A phenylalanine on a short helix marks one side of the binding site on V-type ATP synthase subunit F, next to a row of hydrophobic strand residues. The binder is an 82-residue minibinder. Every structure and outcome here comes from computation, with nothing measured in the laboratory.

Target: MGRLMVITTPDLVSGFQLAGVETFAVEDVEAAEEVLQQLLTGGEASLIVVQRALLEAMNPRLQRQAEASYQPVVMAIPGGLPTLTRGERRRHVSALLRRAIGFQITFGGEQPTGSK

Starting binder: SDEEKIDRIIKAAKEIAEKIVKKRAKNASKEYVKAAIDTIDEILDELKRKLKKQAKKGKKSKISTSILRKLVRVLIAALLPN

Structure prediction before any mutation:
Amino acid sequence: MGRLMVITTPDLVSGFQLAGVETFAVEDVEAAEEVLQQLLTGGEASLIVVQRALLEAMNPRLQRQAEASYQPVVMAIPGGLPTLTRGERRRHVSALLRRAIGFQITFGGEQPTGSK
Amino acid sequence: SDEEKIDRIIKAAKEIAEKIVKKRAKNASKEYVKAAIDTIDEILDELKRKLKKQAKKGKKSKISTSILRKLVRVLIAALLPN
């Protein structure tokens, strides 16, 4: 029976653990790569969720492997910012709005890196 | 069909996500609530498209409604931190 597994930085681990989801805390990209490689071949996951920043910083070969994977499926999510000022919270909400609009704006290429 | 099943489970996940966001973000602006819901919907639509592409190739994923409910909790935790 496949499971949902999350690869994230330590600042978000407790929130995901409270959601009842097996969570792997990683301190850097290299640790994230090692965990992802193990999970891709381990047969226990149906869905792997990785913070987008971690996934985008991984070596390109692993990124392509993750994109092609169907068992488990790998997807990226935005991470919360660990410390936000009032201005940073407004930018975070604005980024969410731009992402909604960005799928329609990709014709112009404005969203080449920010939505992945 | 497999595509219809995928549509149904993703739709259910979107409905669950909307209810939870509205409850947990009741102190946030309506614009923030809408942005969070729209972002979750977009992420779930991306997953839907990937699952449908997989199904057309005859490849089976093991994504259940239980997994999608957990995914919704993860997305909310990522977008609405404490």

Initially, the binder's third helix lies against target Phe16, Val6, Val21 and Leu47. Its second helix crosses target Met75 and Pro78, and the connecting loop meets target Tyr70. The starting binder is the current lead until a mutant outranks it.

## Mutant 1

E46R+V74K+L79V brings a large predicted loss. Binder Val74 had nestled among target Val6, Phe16 and Val21; lysine instead hydrogen-bonds to the backbone of target Gly15 and Phe16, and the pose shifts. Binder Arg46 approaches the like-charged target Arg52, while position 79 remains marginal. Both new positive charges are plausible culprits.

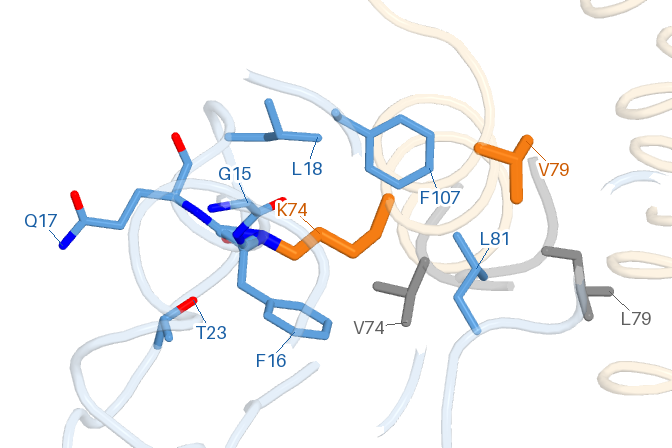
V74K and L79V near target Gly15, Phe16 and Leu81, with old side chains gray, new ones orange and target residues blue. In every panel, a dashed line is a polar contact in that particular model; the description keeps to bonds found in a majority of the models.

## Mutant 2

A35E+E42K+Q54N outperforms the starting binder in silico and becomes the current lead. Binder positions 35 and 42 give up contacts with target Leu97 and Ala100. Asn54 rests on target Tyr70 as glutamine did, and binder Ser61 gains a hydrogen bond to that tyrosine's backbone. A better-seated loop may explain the gain, but no single mutation can be credited.

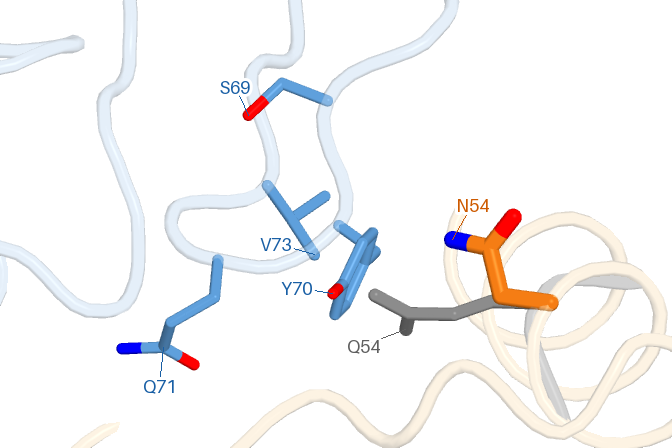
Q54N beside target Tyr70 and Val73.

## Mutant 3

K42E+I43L+K59H leaves predicted affinity essentially unchanged. Binder position 42 makes no steady contact with either charge, Leu43 inherits the contact with target Pro78, and His59 takes over on target Tyr70. The current lead stays.

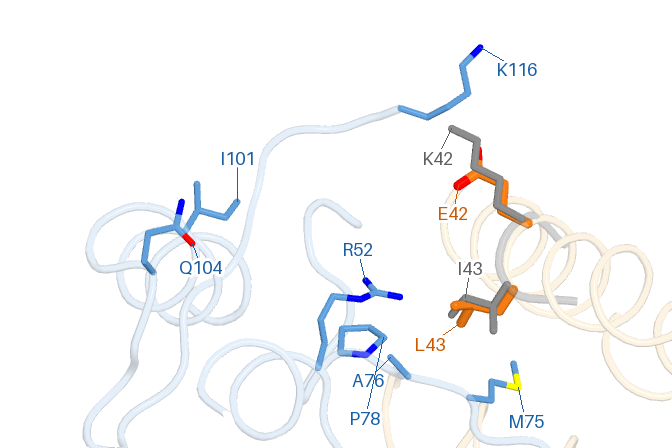
I43L and K42E with target Arg52, Met75 and Pro78.

## Mutant 4

S29F+E35L+I67T ranks far lower. Binder Phe29 finds no partner and Leu35 reaches target Leu81. Thr67 keeps isoleucine's contact with target Leu47 and adds Leu4, but puts a hydroxyl against these leucines, which may be costly. The pose shifts, and binder Lys50 and Lys62 lose hydrogen bonds to target Glu67 and Ser46, respectively.

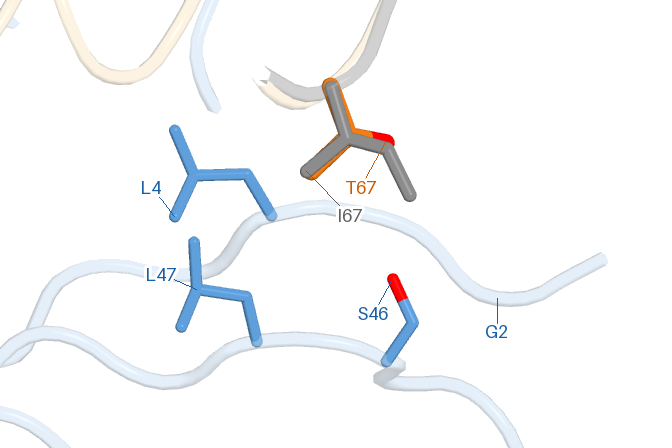
I67T near target Leu4 and Leu47, with the old binder laid onto the new pose.

## Mutant 5

With K42R+E46I+S61Y, predicted affinity is much lower. Binder positions 42 and 46 have no steady contacts before or after. The visible casualty is binder Ser61's hydrogen bond to the target Tyr70 backbone, suggesting that a bulky ring cannot stand in for this small hydroxyl-bearing side chain.

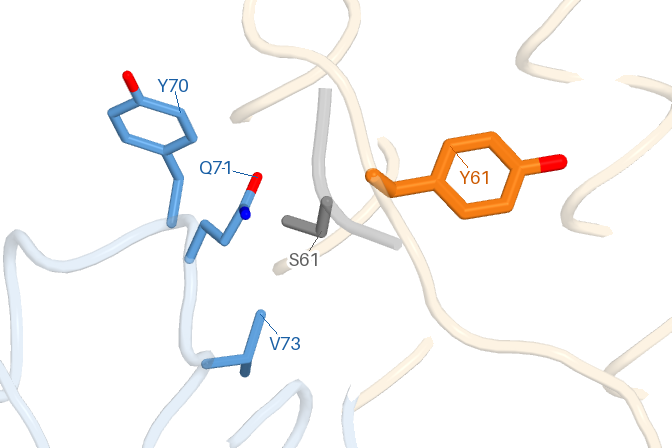
S61Y beside target Tyr70, Gln71 and Val73.

## Mutant 6

I43L+L71F gives a predicted gain and becomes the current lead. Binder Leu71 touched target Leu47 and Met75; phenylalanine keeps both and extends to Leu4 and Val49. Binder Leu43 only grazes the target, while Glu46 and Lys50 settle against target Met75. Since I43L also appeared in the neutral mutant 3, the ring's fuller coverage of this hydrophobic patch is the likelier cause.

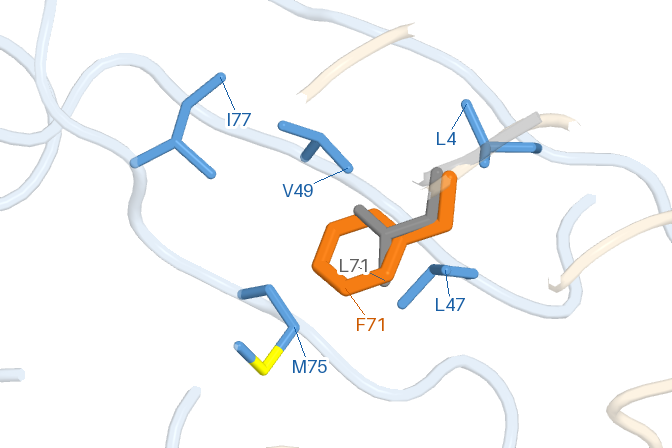
L71F among target Leu4, Leu47, Val49 and Met75.

## Mutant 7

Y32E+D41N+K59H ranks level with the current lead. Replacing binder Tyr32 removes its contact with target Leu81, apparently at little cost. Binder position 41 stays clear of the target, and His59 again leans on target Tyr70.

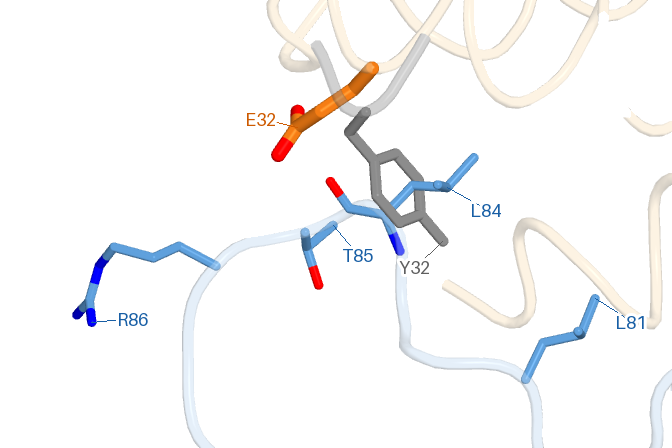
Y32E near target Leu81 and Leu84.

## Mutant 8

For K53R+K59H+K70L, the prediction is a tie. Binder Arg53 adds a salt bridge and hydrogen bond with target Glu67, and His59 stays on target Tyr70. Binder Leu70 sits against target Leu4 and Val21, which lysine only brushed. Binder Lys50 loses its hydrogen bond to the target Val74 backbone, possibly offsetting these additions.

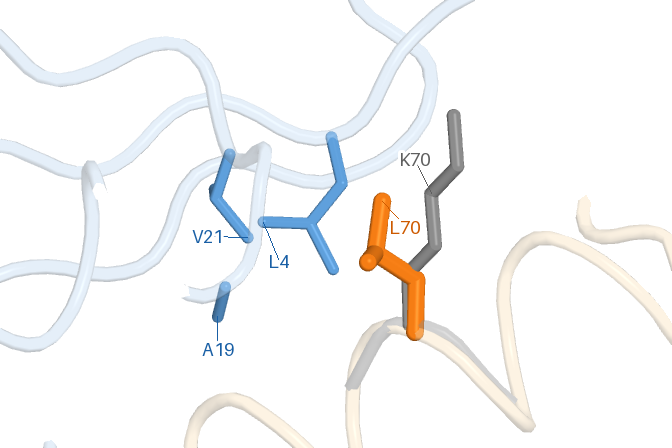
K70L near target Leu4 and Val21, with the old binder laid onto the new pose.

## Mutant 9

L47S+F71W underperforms by a wide margin in silico. Binder Ser47 still touches target Met75, but offers far less nonpolar surface than leucine. Trp71 keeps phenylalanine's partners and adds target Ile77, yet the pose shifts and binder Lys62 loses its backbone bond to target Ser46. An oversized ring, thinner cover over Met75, or both could be responsible.

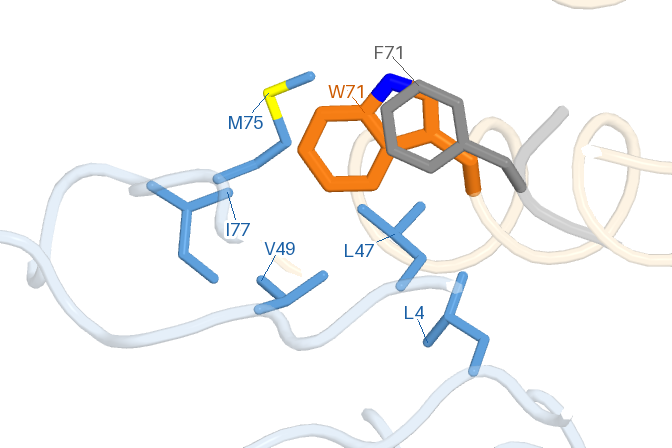
F71W among target Leu4, Leu47, Val49, Met75 and Ile77.

## Mutant 10

Y32E+K59H produces no clear change in rank. Binder position 32 again releases target Leu81, and His59 holds target Tyr70, though the pose shifts. Comparison with mutant 7 suggests that D41N made little difference there.

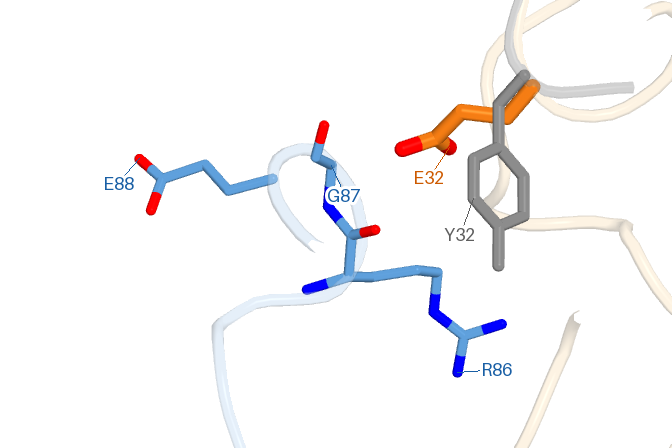
Y32E near target Arg86 and Glu88, with the old binder laid onto the new pose.

## Mutant 11

E46V+R73Y+L79F performs about as well as the current lead in silico. Binder Val46 preserves the contact with target Met75, while Tyr73 forfeits arginine's hydrogen bond to the target Ala19 backbone. Binder Phe79 adds target Pro78 to leucine's partners, Gly80 and Leu81, without net benefit.

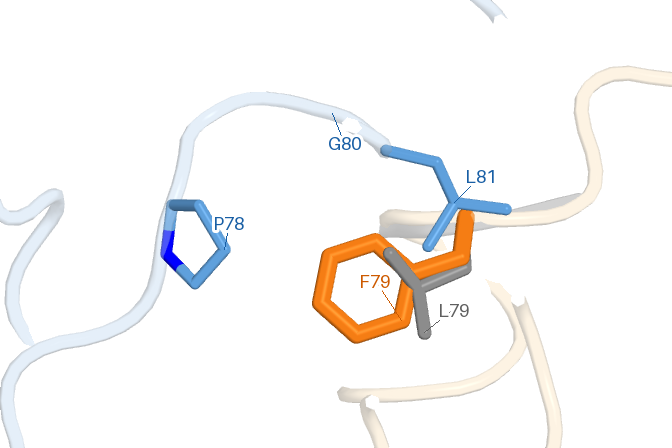
L79F against target Pro78, Gly80 and Leu81, with the old binder laid onto the new pose.

## Mutant 12

K53R+K59H yields neither a predicted gain nor a loss. Binder Arg53 pairs with target Glu67 again, and His59 remains on target Tyr70. The salt bridge may merely compensate for the water it displaces. This is mutant 8 without K70L, so that mutation also looks neutral.

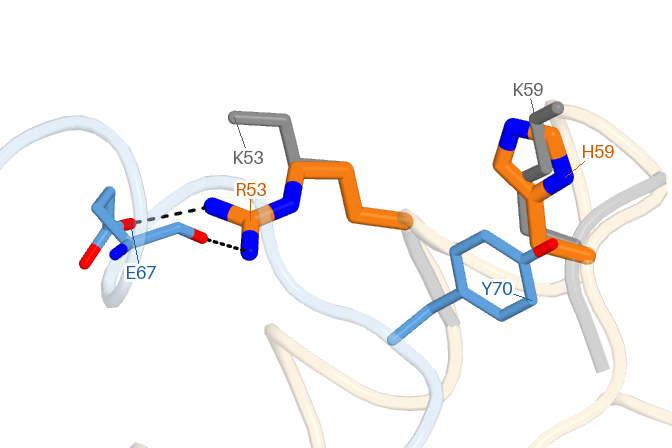
K59H and K53R beside target Tyr70 and Glu67, with the old binder laid onto the new pose.

## Mutant 13

Predicted affinity holds steady with K50H+K62H+A78Q. Binder His50 keeps target Val73 but loses lysine's links to Glu67, Val74 and Met75. His62 preserves the bonds to target Ser46 and Gln71, which use the binder's backbone. Binder Gln78 stays on target Phe16, like alanine, and adds hydrogen bonds to Gln51 and the Pro78 and Gly79 backbone. Gains and losses may cancel.

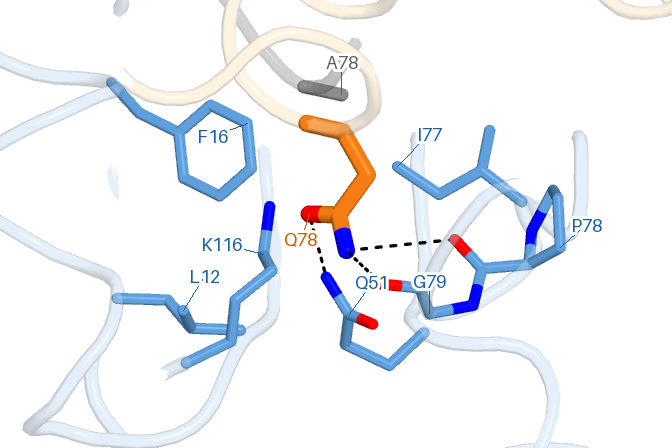
A78Q among target Phe16, Gln51, Pro78 and Gly79.

## Mutant 14

A large predicted loss follows E46Q+L47E+A78N. No reliable bound arrangement emerges, so the new contacts are unknown. Previously, binder Glu46 and Leu47 lay on target Met75, and Ala78 on target Phe16. Charge replacing leucine against methionine is a reasonable suspect, especially as position 78 accepted a polar glutamine in mutant 13.

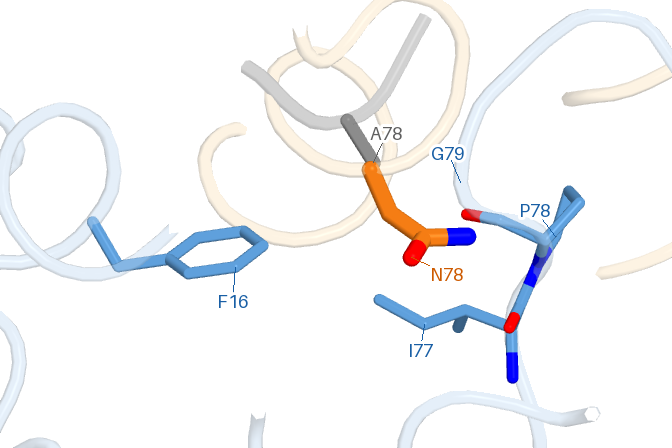
A78N near target Phe16 and Pro78, with the mutant laid onto the earlier design's pose.

## Mutant 15

I16F+Y32E matches the current lead in silico. Binder position 16, in the first helix, makes no steady target contact as either residue. Losing binder Tyr32's contact with target Leu81 is once more tolerated.

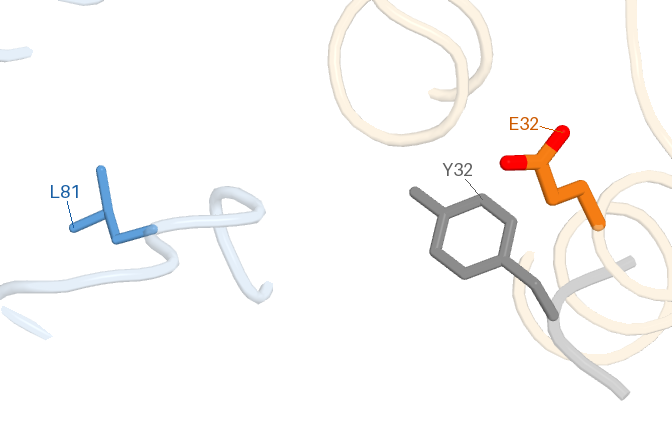
Y32E beside target Leu81.

## Mutant 16

Y32T+T39I+L43I ranks about the same. Binder Thr32 lets go of target Leu81, Ile39 loses threonine's faint contacts, and Ile43 rests on target Pro78, which leucine only skimmed. This stretch of the second helix seems permissive.

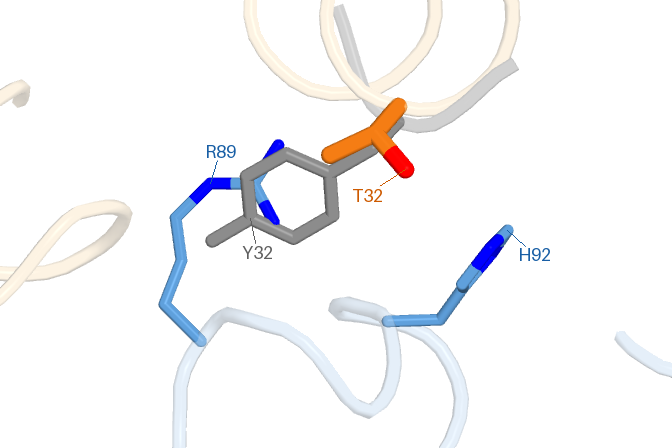
Y32T near target Arg89 and His92, with the old binder laid onto the new pose.

## What the predictions favor

The best design is mutant 6, carrying A35E+E42K+I43L+Q54N+L71F. It ranks above the start, and its interface is confidently predicted. In this model, binder Glu35 does reach the target, touching Leu81 and Leu84 and hydrogen-bonding to Thr83.

Final binder: SDEEKIDRIIKAAKEIAEKIVKKRAKNASKEYVKEAIDTIDKLLDELKRKLKKNAKKGKKSKISTSILRKFVRVLIAALLPN

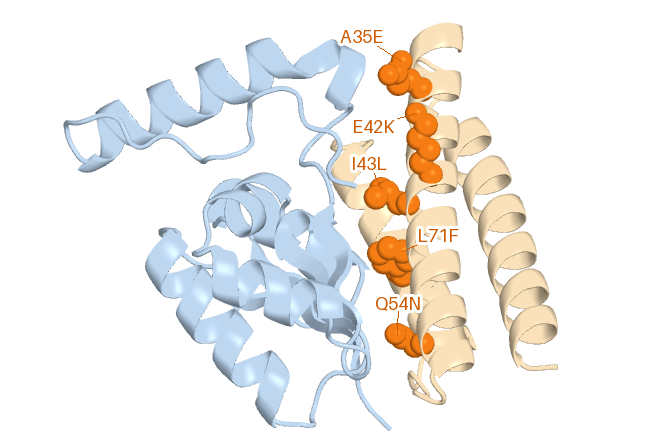
The final complex, with the target pale blue, the binder pale orange and side chains that differ from the start as orange spheres.

The predictions favor a hydrophobic core: binder Phe71 over target Leu4, Leu47, Val49 and Met75, flanked by binder Ile67 on the target leucines, binder Leu47 on Met75, and binder Val74 against target Val6, Phe16 and Val21. Beside this core, they favor a small hydrogen-bonding residue at binder position 61, facing the target Tyr70 backbone. Binder positions 32, 43, 53 and 59 tolerate the substitutions tried, and extra peripheral contacts bring no clear predicted gain.

The changes to avoid are polar or charged residues at binder positions 47, 67 and 74, tryptophan at 71, a bulky ring at 61, and arginine at 46 near target Arg52. Each appeared alongside other mutations in a large predicted loss, so its individual cost remains an inference.